# Shaping a minibinder against a Caulobacter DUF3299 protein

A tyrosine, one of two close together in a surface loop, is the landmark of this site on a DUF3299 domain-containing protein from Caulobacter. Nearby lie a patch of hydrophobic side chains and a loop bearing acidic residues. The binder is a helical miniprotein of 84 residues.

Target sequence: MILRRRLLTGAVALAALAPLSRARAHPGGDEQDISRDPMWAVLAATTLSQSPPDYAYQAQYPTEVRRLDGREIEISGFITPLSMERHARQFLLTRYAIDCCPENQPNELVEVLAEQPVLQQKSEQVRLRGRFQVQDNGQVGLLFRLAGAALV

Starting binder: MKEEEIKEVLRRMREFARENPELKDIDKRERREIFHEKAREILRERGYDLEEFDEYFEENAERFDTLLGAGIPFYPLADFVRRQ

Predicted starting complex, target first:
Amino acid sequence: MILRRRLLTGAVALAALAPLSRARAHPGGDEQDISRDPMWAVLAATTLSQSPPDYAYQAQYPTEVRRLDGREIEISGFITPLSMERHARQFLLTRYAIDCCPENQPNELVEVLAEQPVLQQKSEQVRLRGRFQVQDNGQVGLLFRLAGAALV
Amino acid sequence: MKEEEIKEVLRRMREFARENPELKDIDKRERREIFHEKAREILRERGYDLEEFDEYFEENAERFDTLLGAGIPFYPLADFVRRQ
Repeated sequence: MILRRRLLTGAVALAALAPLSRARAHPGGDEQDISRDPMWAVLAATTLSQSPPDYAYQAQYPTEVRRLDGREIEISGFITPLSMERHARQFLLTRYAIDCCPENQPNELVEVLAEQPVLQQKSEQVRLRGRFQVQDNGQVGLLFRLAGAALV
Repeated sequence: MKEEEIKEVLRRMREFARENPELKDIDKRERREIFHEKAREILRERGYDLEEFDEYFEENAERFDTLLGAGIPFYPLADFVRRQ
């Protein structure tokens, strides 16, 4: 009686907890969903508002972000296609991979204008180097551009 | 000029988003279909081919999802209008 009760409790606890608590068993989980590039924290201080009469978007760029305007930077993130092309020069670089949550905010998207067409794969992070630009496109609300961009 | 047309279409979509702020929190697929219907309404009023638009929307659904999720406007919708 005593051994059966302890084995039942212990077996359930060991089987249920041990396999599920090994976080390193799935290397593609949260690490595949987010870019850890510190540049995203810098860009994320940018805010977006709308103002009358047409409620077009207006960006408020922090001094740190404005200092990057016109400079060459490197940034890692995930590709989000803007067309059906397998290789494209124009696409988005995003902080989070495409999934239902979390969703990328406006300051977590960079419009990429690449020198050469880039394979539009969505599963792995890429690292890009290019000329960073603030862009205040009030009609569409895209805050940042990486021009002349290339894979590193 | 297409740019004036694009500005008005986007202004109407921004107005719709502002009037319906709860849509940012609903299911992504349901949200996409709601904005699809609103875009169809606006384009119908302005004389566009809705069958062509629906095909464009289906081919570009991922772009719509990403930009709707970010709470910024309908870049693919501007592209559609510009191509007409």

Every structure and effect described here is computed, by modelling the complex and assessing its interface, and none is measured. Each variant is compared with the parent sequence, the best design up to that point. Mutations always refer to the binder.

## Helix 1 and the edge of the site

R18→I is predicted to bind more strongly than the parent sequence. Both side chains rest against the target's landmark tyrosine, Y55, but isoleucine offers the ring a compact, uncharged surface, which may suit it better. The binder also repositions, bringing its T66 against target I98 and its I72 against target L109, so the benefit need not be local. I18 is carried forward.

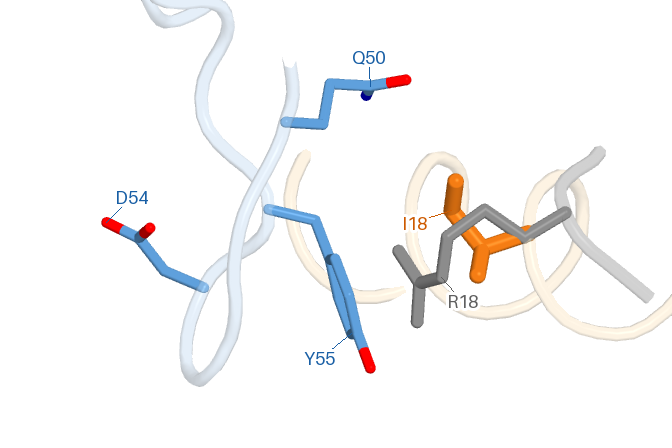
R18→I near target Q50, D54 and Y55, with the old side chain in gray, the new one in orange and the target's residues in blue. Throughout, dashed lines are the polar contacts of just the one model drawn; some don't hold up in repeat predictions, and the text doesn't count them.

D27→E is affinity-neutral in the model. Neither acid holds a lasting contact with the target from this loop position, so an extra methylene has little to act on. D27 stays.

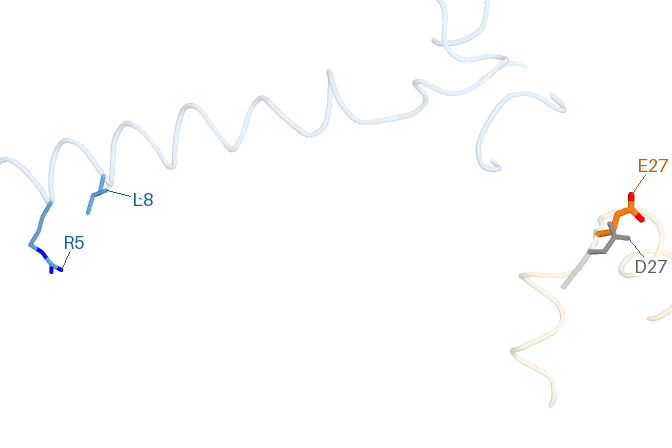
D27→E, shown with target R5 and L8.

R14→Y is predicted to preserve affinity. The arginine in helix 1 hydrogen-bonds to the target backbone at D54, Y55 and Q139. Tyrosine keeps only the Q139 bond among these and lies against target Y57 and Q139. The binder settles differently, adding contacts with target Q50, L82 and L92 that may offset the loss. R14 is retained.

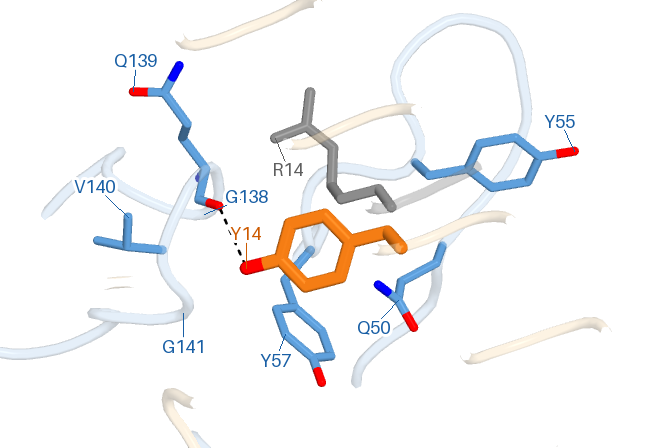
R14→Y among target Y55, Y57, Q139 and their neighbours.

The K7→S variant is expected to bind more weakly. Lysine lies along target Q139, whereas serine forms a hydrogen bond to it. An exposed hydrogen bond competes with water and may be worth less than the surface a long side chain covers. K7 stays.

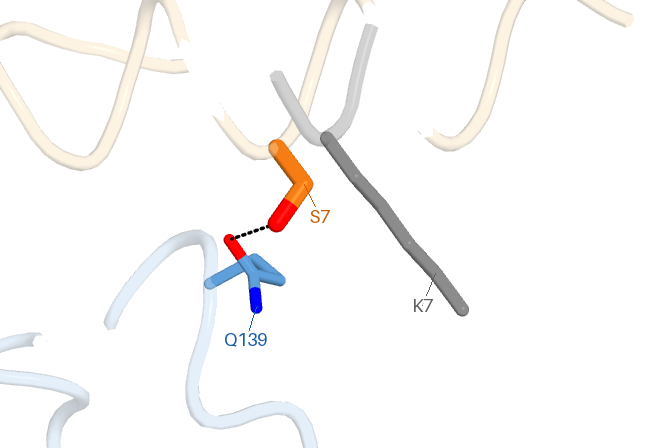
K7→S beside target Q139.

## Helix 4 and the hydrophobic patch

For E59→F/R63→W/T66→M, the prediction is enhanced affinity. All three lie in helix 4. R63 contacted target L82, S83 and M84; tryptophan stays against L82, and its backbone hydrogen bond is to P81 instead of S83. T66 met target I98, while the longer methionine also reaches P81 and K122. F59 finds no stable partner, where glutamate had grazed target M84.

The binder shifts, and its G69 gains a backbone hydrogen bond with target N104. Better coverage of nonpolar surface is a plausible explanation, but no single mutation can take the credit. All three enter the parent sequence.

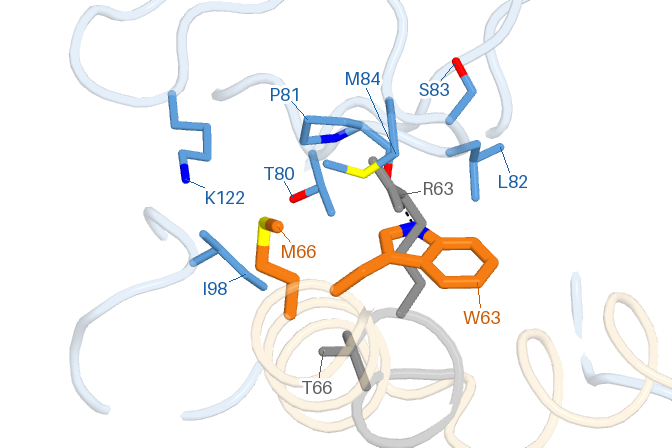
R63→W and T66→M near target P81, L82, I98 and K122.

I72→L should leave affinity about where it is. From the loop after helix 4, isoleucine touches target L92 and L142, and leucine adds L109 and G141. The two isomers apparently serve this patch equally well, despite leucine's wider reach. I72 is kept.

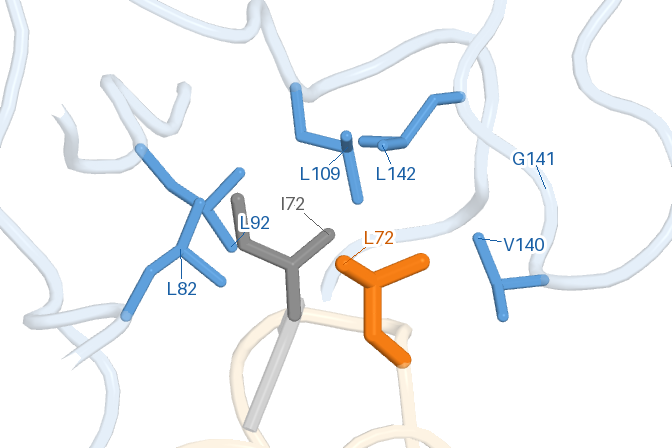
I72→L in the patch around target L92, L109 and L142.

L68→I is predicted to strengthen binding. Either helix 4 residue only brushes target E103, so direct contacts do not explain the gain. Elsewhere, binder K28 leaves E103 and hydrogen-bonds to the backbone of target I98, which hints at an indirect effect on how the helices sit. I68 is carried forward.

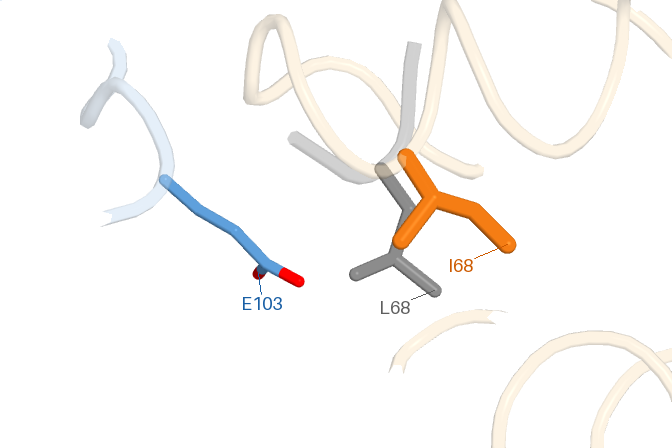
L68→I near target E103.

## The charged rim and the patch beside it

The model classes R31→K as affinity-reducing. Both residues form a salt bridge from helix 3 to target E103. Arginine's broad guanidinium group may hold the carboxylate better in this setting, though the contacts show no such difference. R31 stays.

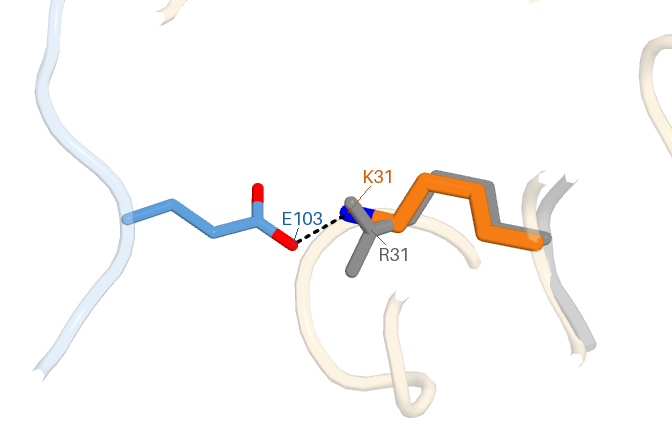
R31→K opposite target E103.

I72→M is predicted to reduce affinity. Methionine keeps target L92 and L142 and adds L109 and V140, but binder E62 loses its salt bridge with target K122. That loss, or the cost of ordering a flexible side chain, may outweigh the extra contact. The parent sequence keeps I72.

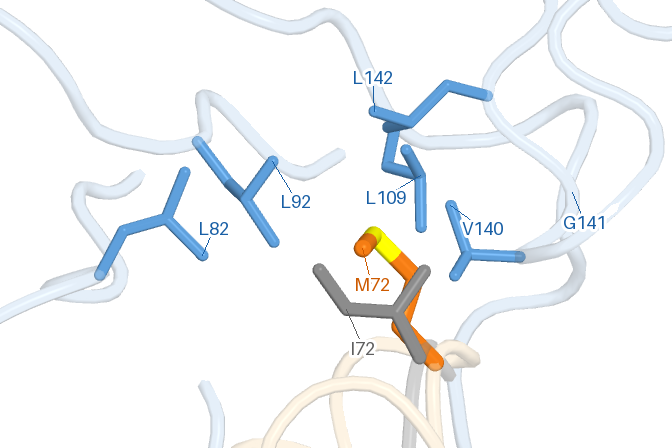
I72→M among target L92, L109, V140 and L142.

The E15→R/E62→A/L67→A variant is expected to bind far more weakly. Position 15 still rests on target Y55. A62 cannot form the salt bridge to target K122, and A67 loses leucine's light contacts with target T80, P81, L82 and L92. The binder moves, and its W63 loses the hydrogen bond to target P81. Trimming helix 4 may remove both a charge pair and nonpolar support, though the mutations are not tested separately. None is kept.

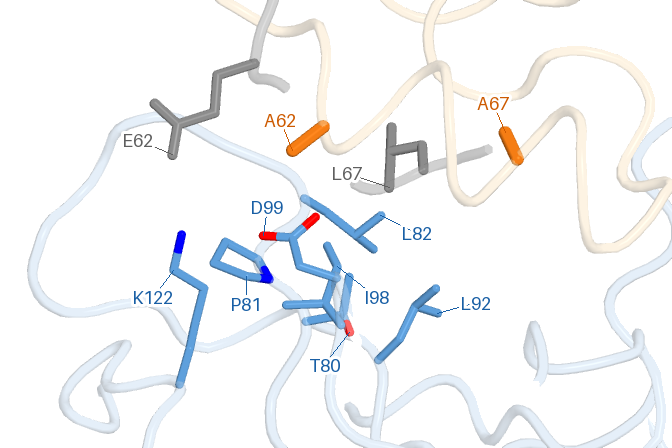
E62→A and L67→A near target P81, L82, L92 and K122.

W63→V/M66→F/I72→S brings a large predicted loss of affinity. Valine keeps target L82 but gives up tryptophan's hydrogen bond to P81 and its contacts with S83 and M84. Phenylalanine meets target T80 and L109 in place of I98 and K122. Serine leaves L92 and L142 for target Y57, bonding to it through the binder backbone. The complex rearranges, plausibly because small residues replace two hydrophobic supports at once. The variant is set aside.

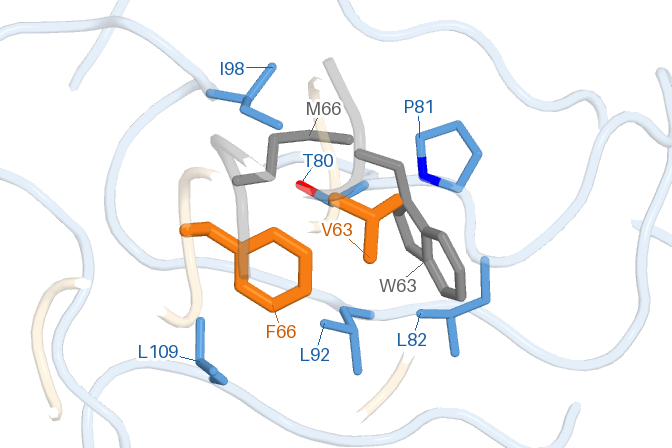
M66→F and W63→V near target T80, L82, I98 and L109, with the old binder laid onto the new pose.

R31→A is predicted to weaken binding. Alanine cannot reach target E103. Binder K28 takes over the salt bridge, but the binder moves and helix 1 loses contacts with target Q50, Y55 and Q139. Together with the lysine result, this suggests that arginine suits position 31 in this parent sequence, and it stays.

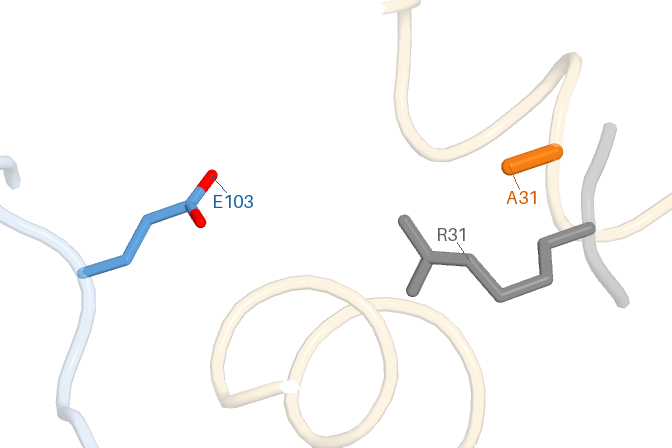
R31→A opposite target E103.

R31→K/M66→D/I72→L is computed to bind more strongly. K31 maintains the salt bridge to target E103. D66 still touches target I98 and turns methionine's simple contact with K122 into a salt bridge, although it sits near the like-charged target D99. L72 extends beyond target L92 and L142 to L109, V140 and G141.

On their own, R31→K was unfavorable in the model and I72→L was neutral in an earlier parent sequence. The new charge pair is therefore a tempting explanation, but M66→D is never tested alone and the mutations may depend on one another. All three are carried forward.

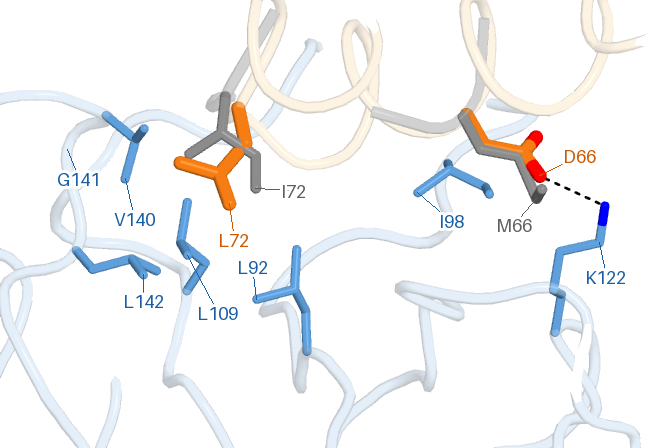
I72→L and M66→D with target L92, I98, L109, K122 and L142.

## The tyrosine loop and contacts across the interface

The prediction for K7→E/L10→A/E15→Q is strongly affinity-reducing. Local changes in helix 1 look modest: position 7 still meets target Q139, position 15 still meets Y55, and A10 loses only a glancing contact with V140. Farther away, binder K28 and G69 lose their hydrogen bonds to target I98 and N104. The charge reversal or the smaller residue at position 10 may disturb the binder's seating, but the cause is unresolved. The parent sequence stands.

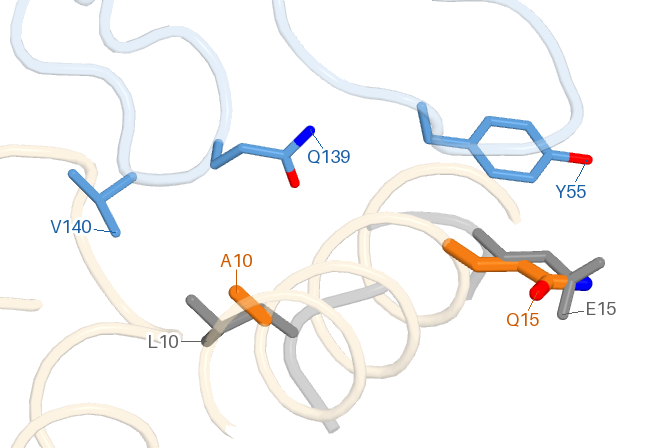
E15→Q and L10→A near target Y55, Q139 and V140.

R11→D/R14→S/L72→Y is predicted to lower affinity. R11 lay against target D54, while aspartate hardly reaches it and brings a like charge. Serine loses all of R14's hydrogen bonds to the target. Tyrosine remains on the hydrophobic patch, exchanging target L109 for L82. A looser hold by helix 1 is a reasonable reading, though Y72 may contribute. The variant is dropped.

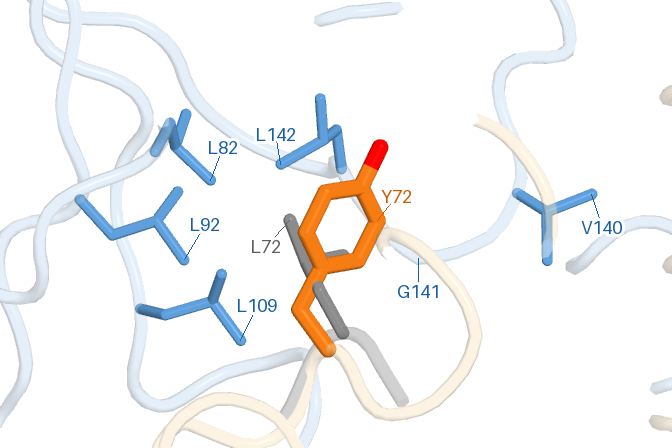
L72→Y among target L82, L92, L109 and L142.

The R14→H/K28→E/L72→G variant is expected to bind far more weakly. The model cannot place it reliably, so its contacts are unknown. In the parent sequence, R14 bonds to the target's tyrosine loop, K28 pairs with target D99 and bonds to the I98 backbone, and L72 covers the hydrophobic patch. Changing all three, including an acid where D99 had a positive partner, probably removes too much support. None is adopted.

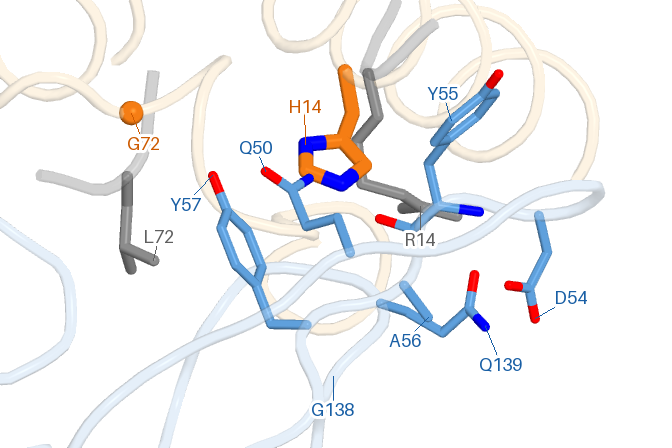
R14→H and L72→G near target D54, Y55, Y57 and Q139, with the variant laid onto the earlier design's pose.

K28→R is affinity-neutral by prediction. Arginine in helix 3 keeps the hydrogen bond to the target I98 backbone and swaps the D99 salt bridge for a bond to that residue's backbone. The exchange appears to be even, and K28 stays.

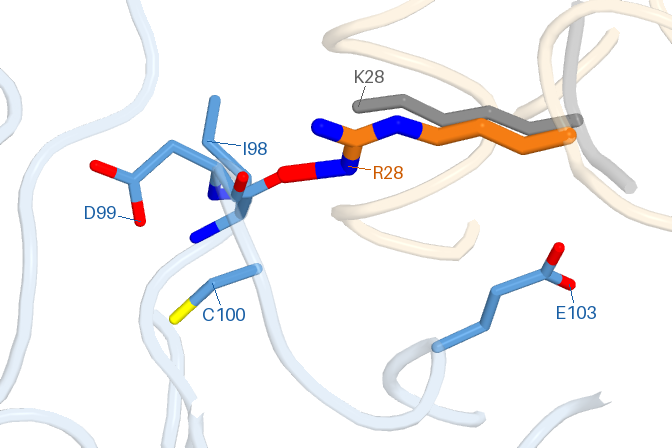
K28→R beside target I98, D99 and E103.

E62→W/A70→Q/L72→V is predicted to reduce affinity sharply. Tryptophan gives up the salt bridge to target K122 and only skims P81. Glutamine hydrogen-bonds to target Q105, where alanine sat against T80. Valine leaves the hydrophobic patch, and its backbone bonds to target Y57. The binder shifts, and its K28 loses target I98 and D99. The new polar contacts apparently cannot repay these losses, and the variant is not kept.

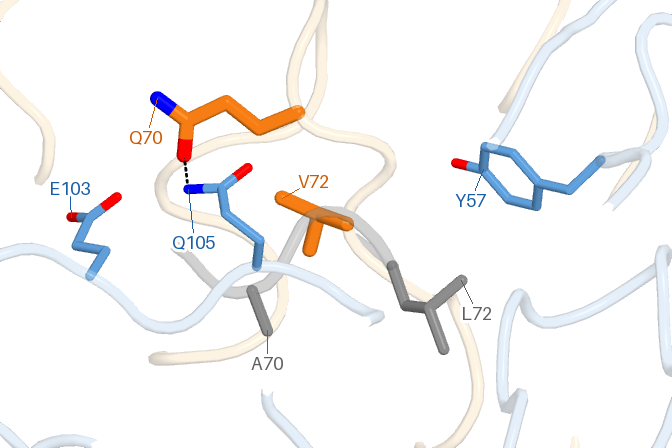
A70→Q and L72→V near target Y57, E103 and Q105, with the old binder laid onto the new pose.

## The whole interface

The best design carries R18→I/R31→K/E59→F/R63→W/T66→D/L68→I/I72→L. It is predicted to bind far more strongly than the starting binder, with a confidently modelled interface.

Final binder: MKEEEIKEVLRRMREFAIENPELKDIDKREKREIFHEKAREILRERGYDLEEFDEYFEFNAEWFDDLIGAGLPFYPLADFVRRQ

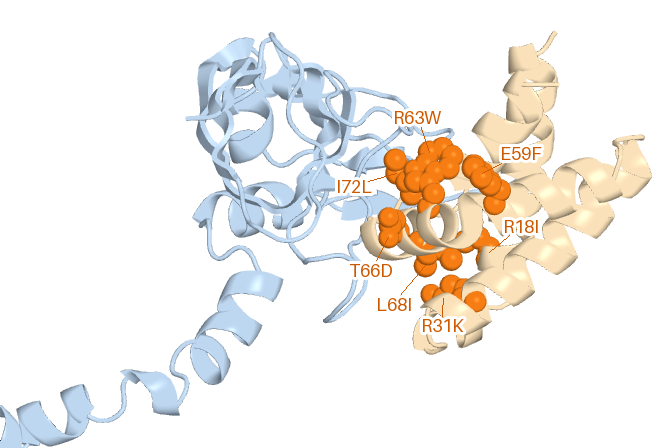
The final complex, with the target in pale blue, the binder in pale orange and the side chains that differ from the start as orange spheres.

At the target's tyrosine loop, the predictions favor isoleucine at binder position 18 against Y55, and a large residue at 14, either arginine bonding to the backbone or tyrosine lying against Y57. Beside target Q139, they prefer lysine to serine at position 7.

In the centre, they favor leucine or isoleucine at binder position 72, over target L92 and L142. Methionine does worse there, as does every combination with serine, glycine, valine or tyrosine. The favored helix 4 also has tryptophan at 63 against target L82, leucine at 67 and isoleucine at 68, though only the last is tested alone.

At the rim, they favor complementary charges: lysine or arginine at binder position 28 near target I98 and D99, a basic residue at 31 facing E103, and acids at 62 and 66 facing K122. Arginine is preferred at 31 as a single change, and lysine succeeds only alongside D66 and L72. The changes to avoid, on these predictions, are those that shrink the hydrophobic supports or strip away these charge pairs, even when a new hydrogen bond appears in return.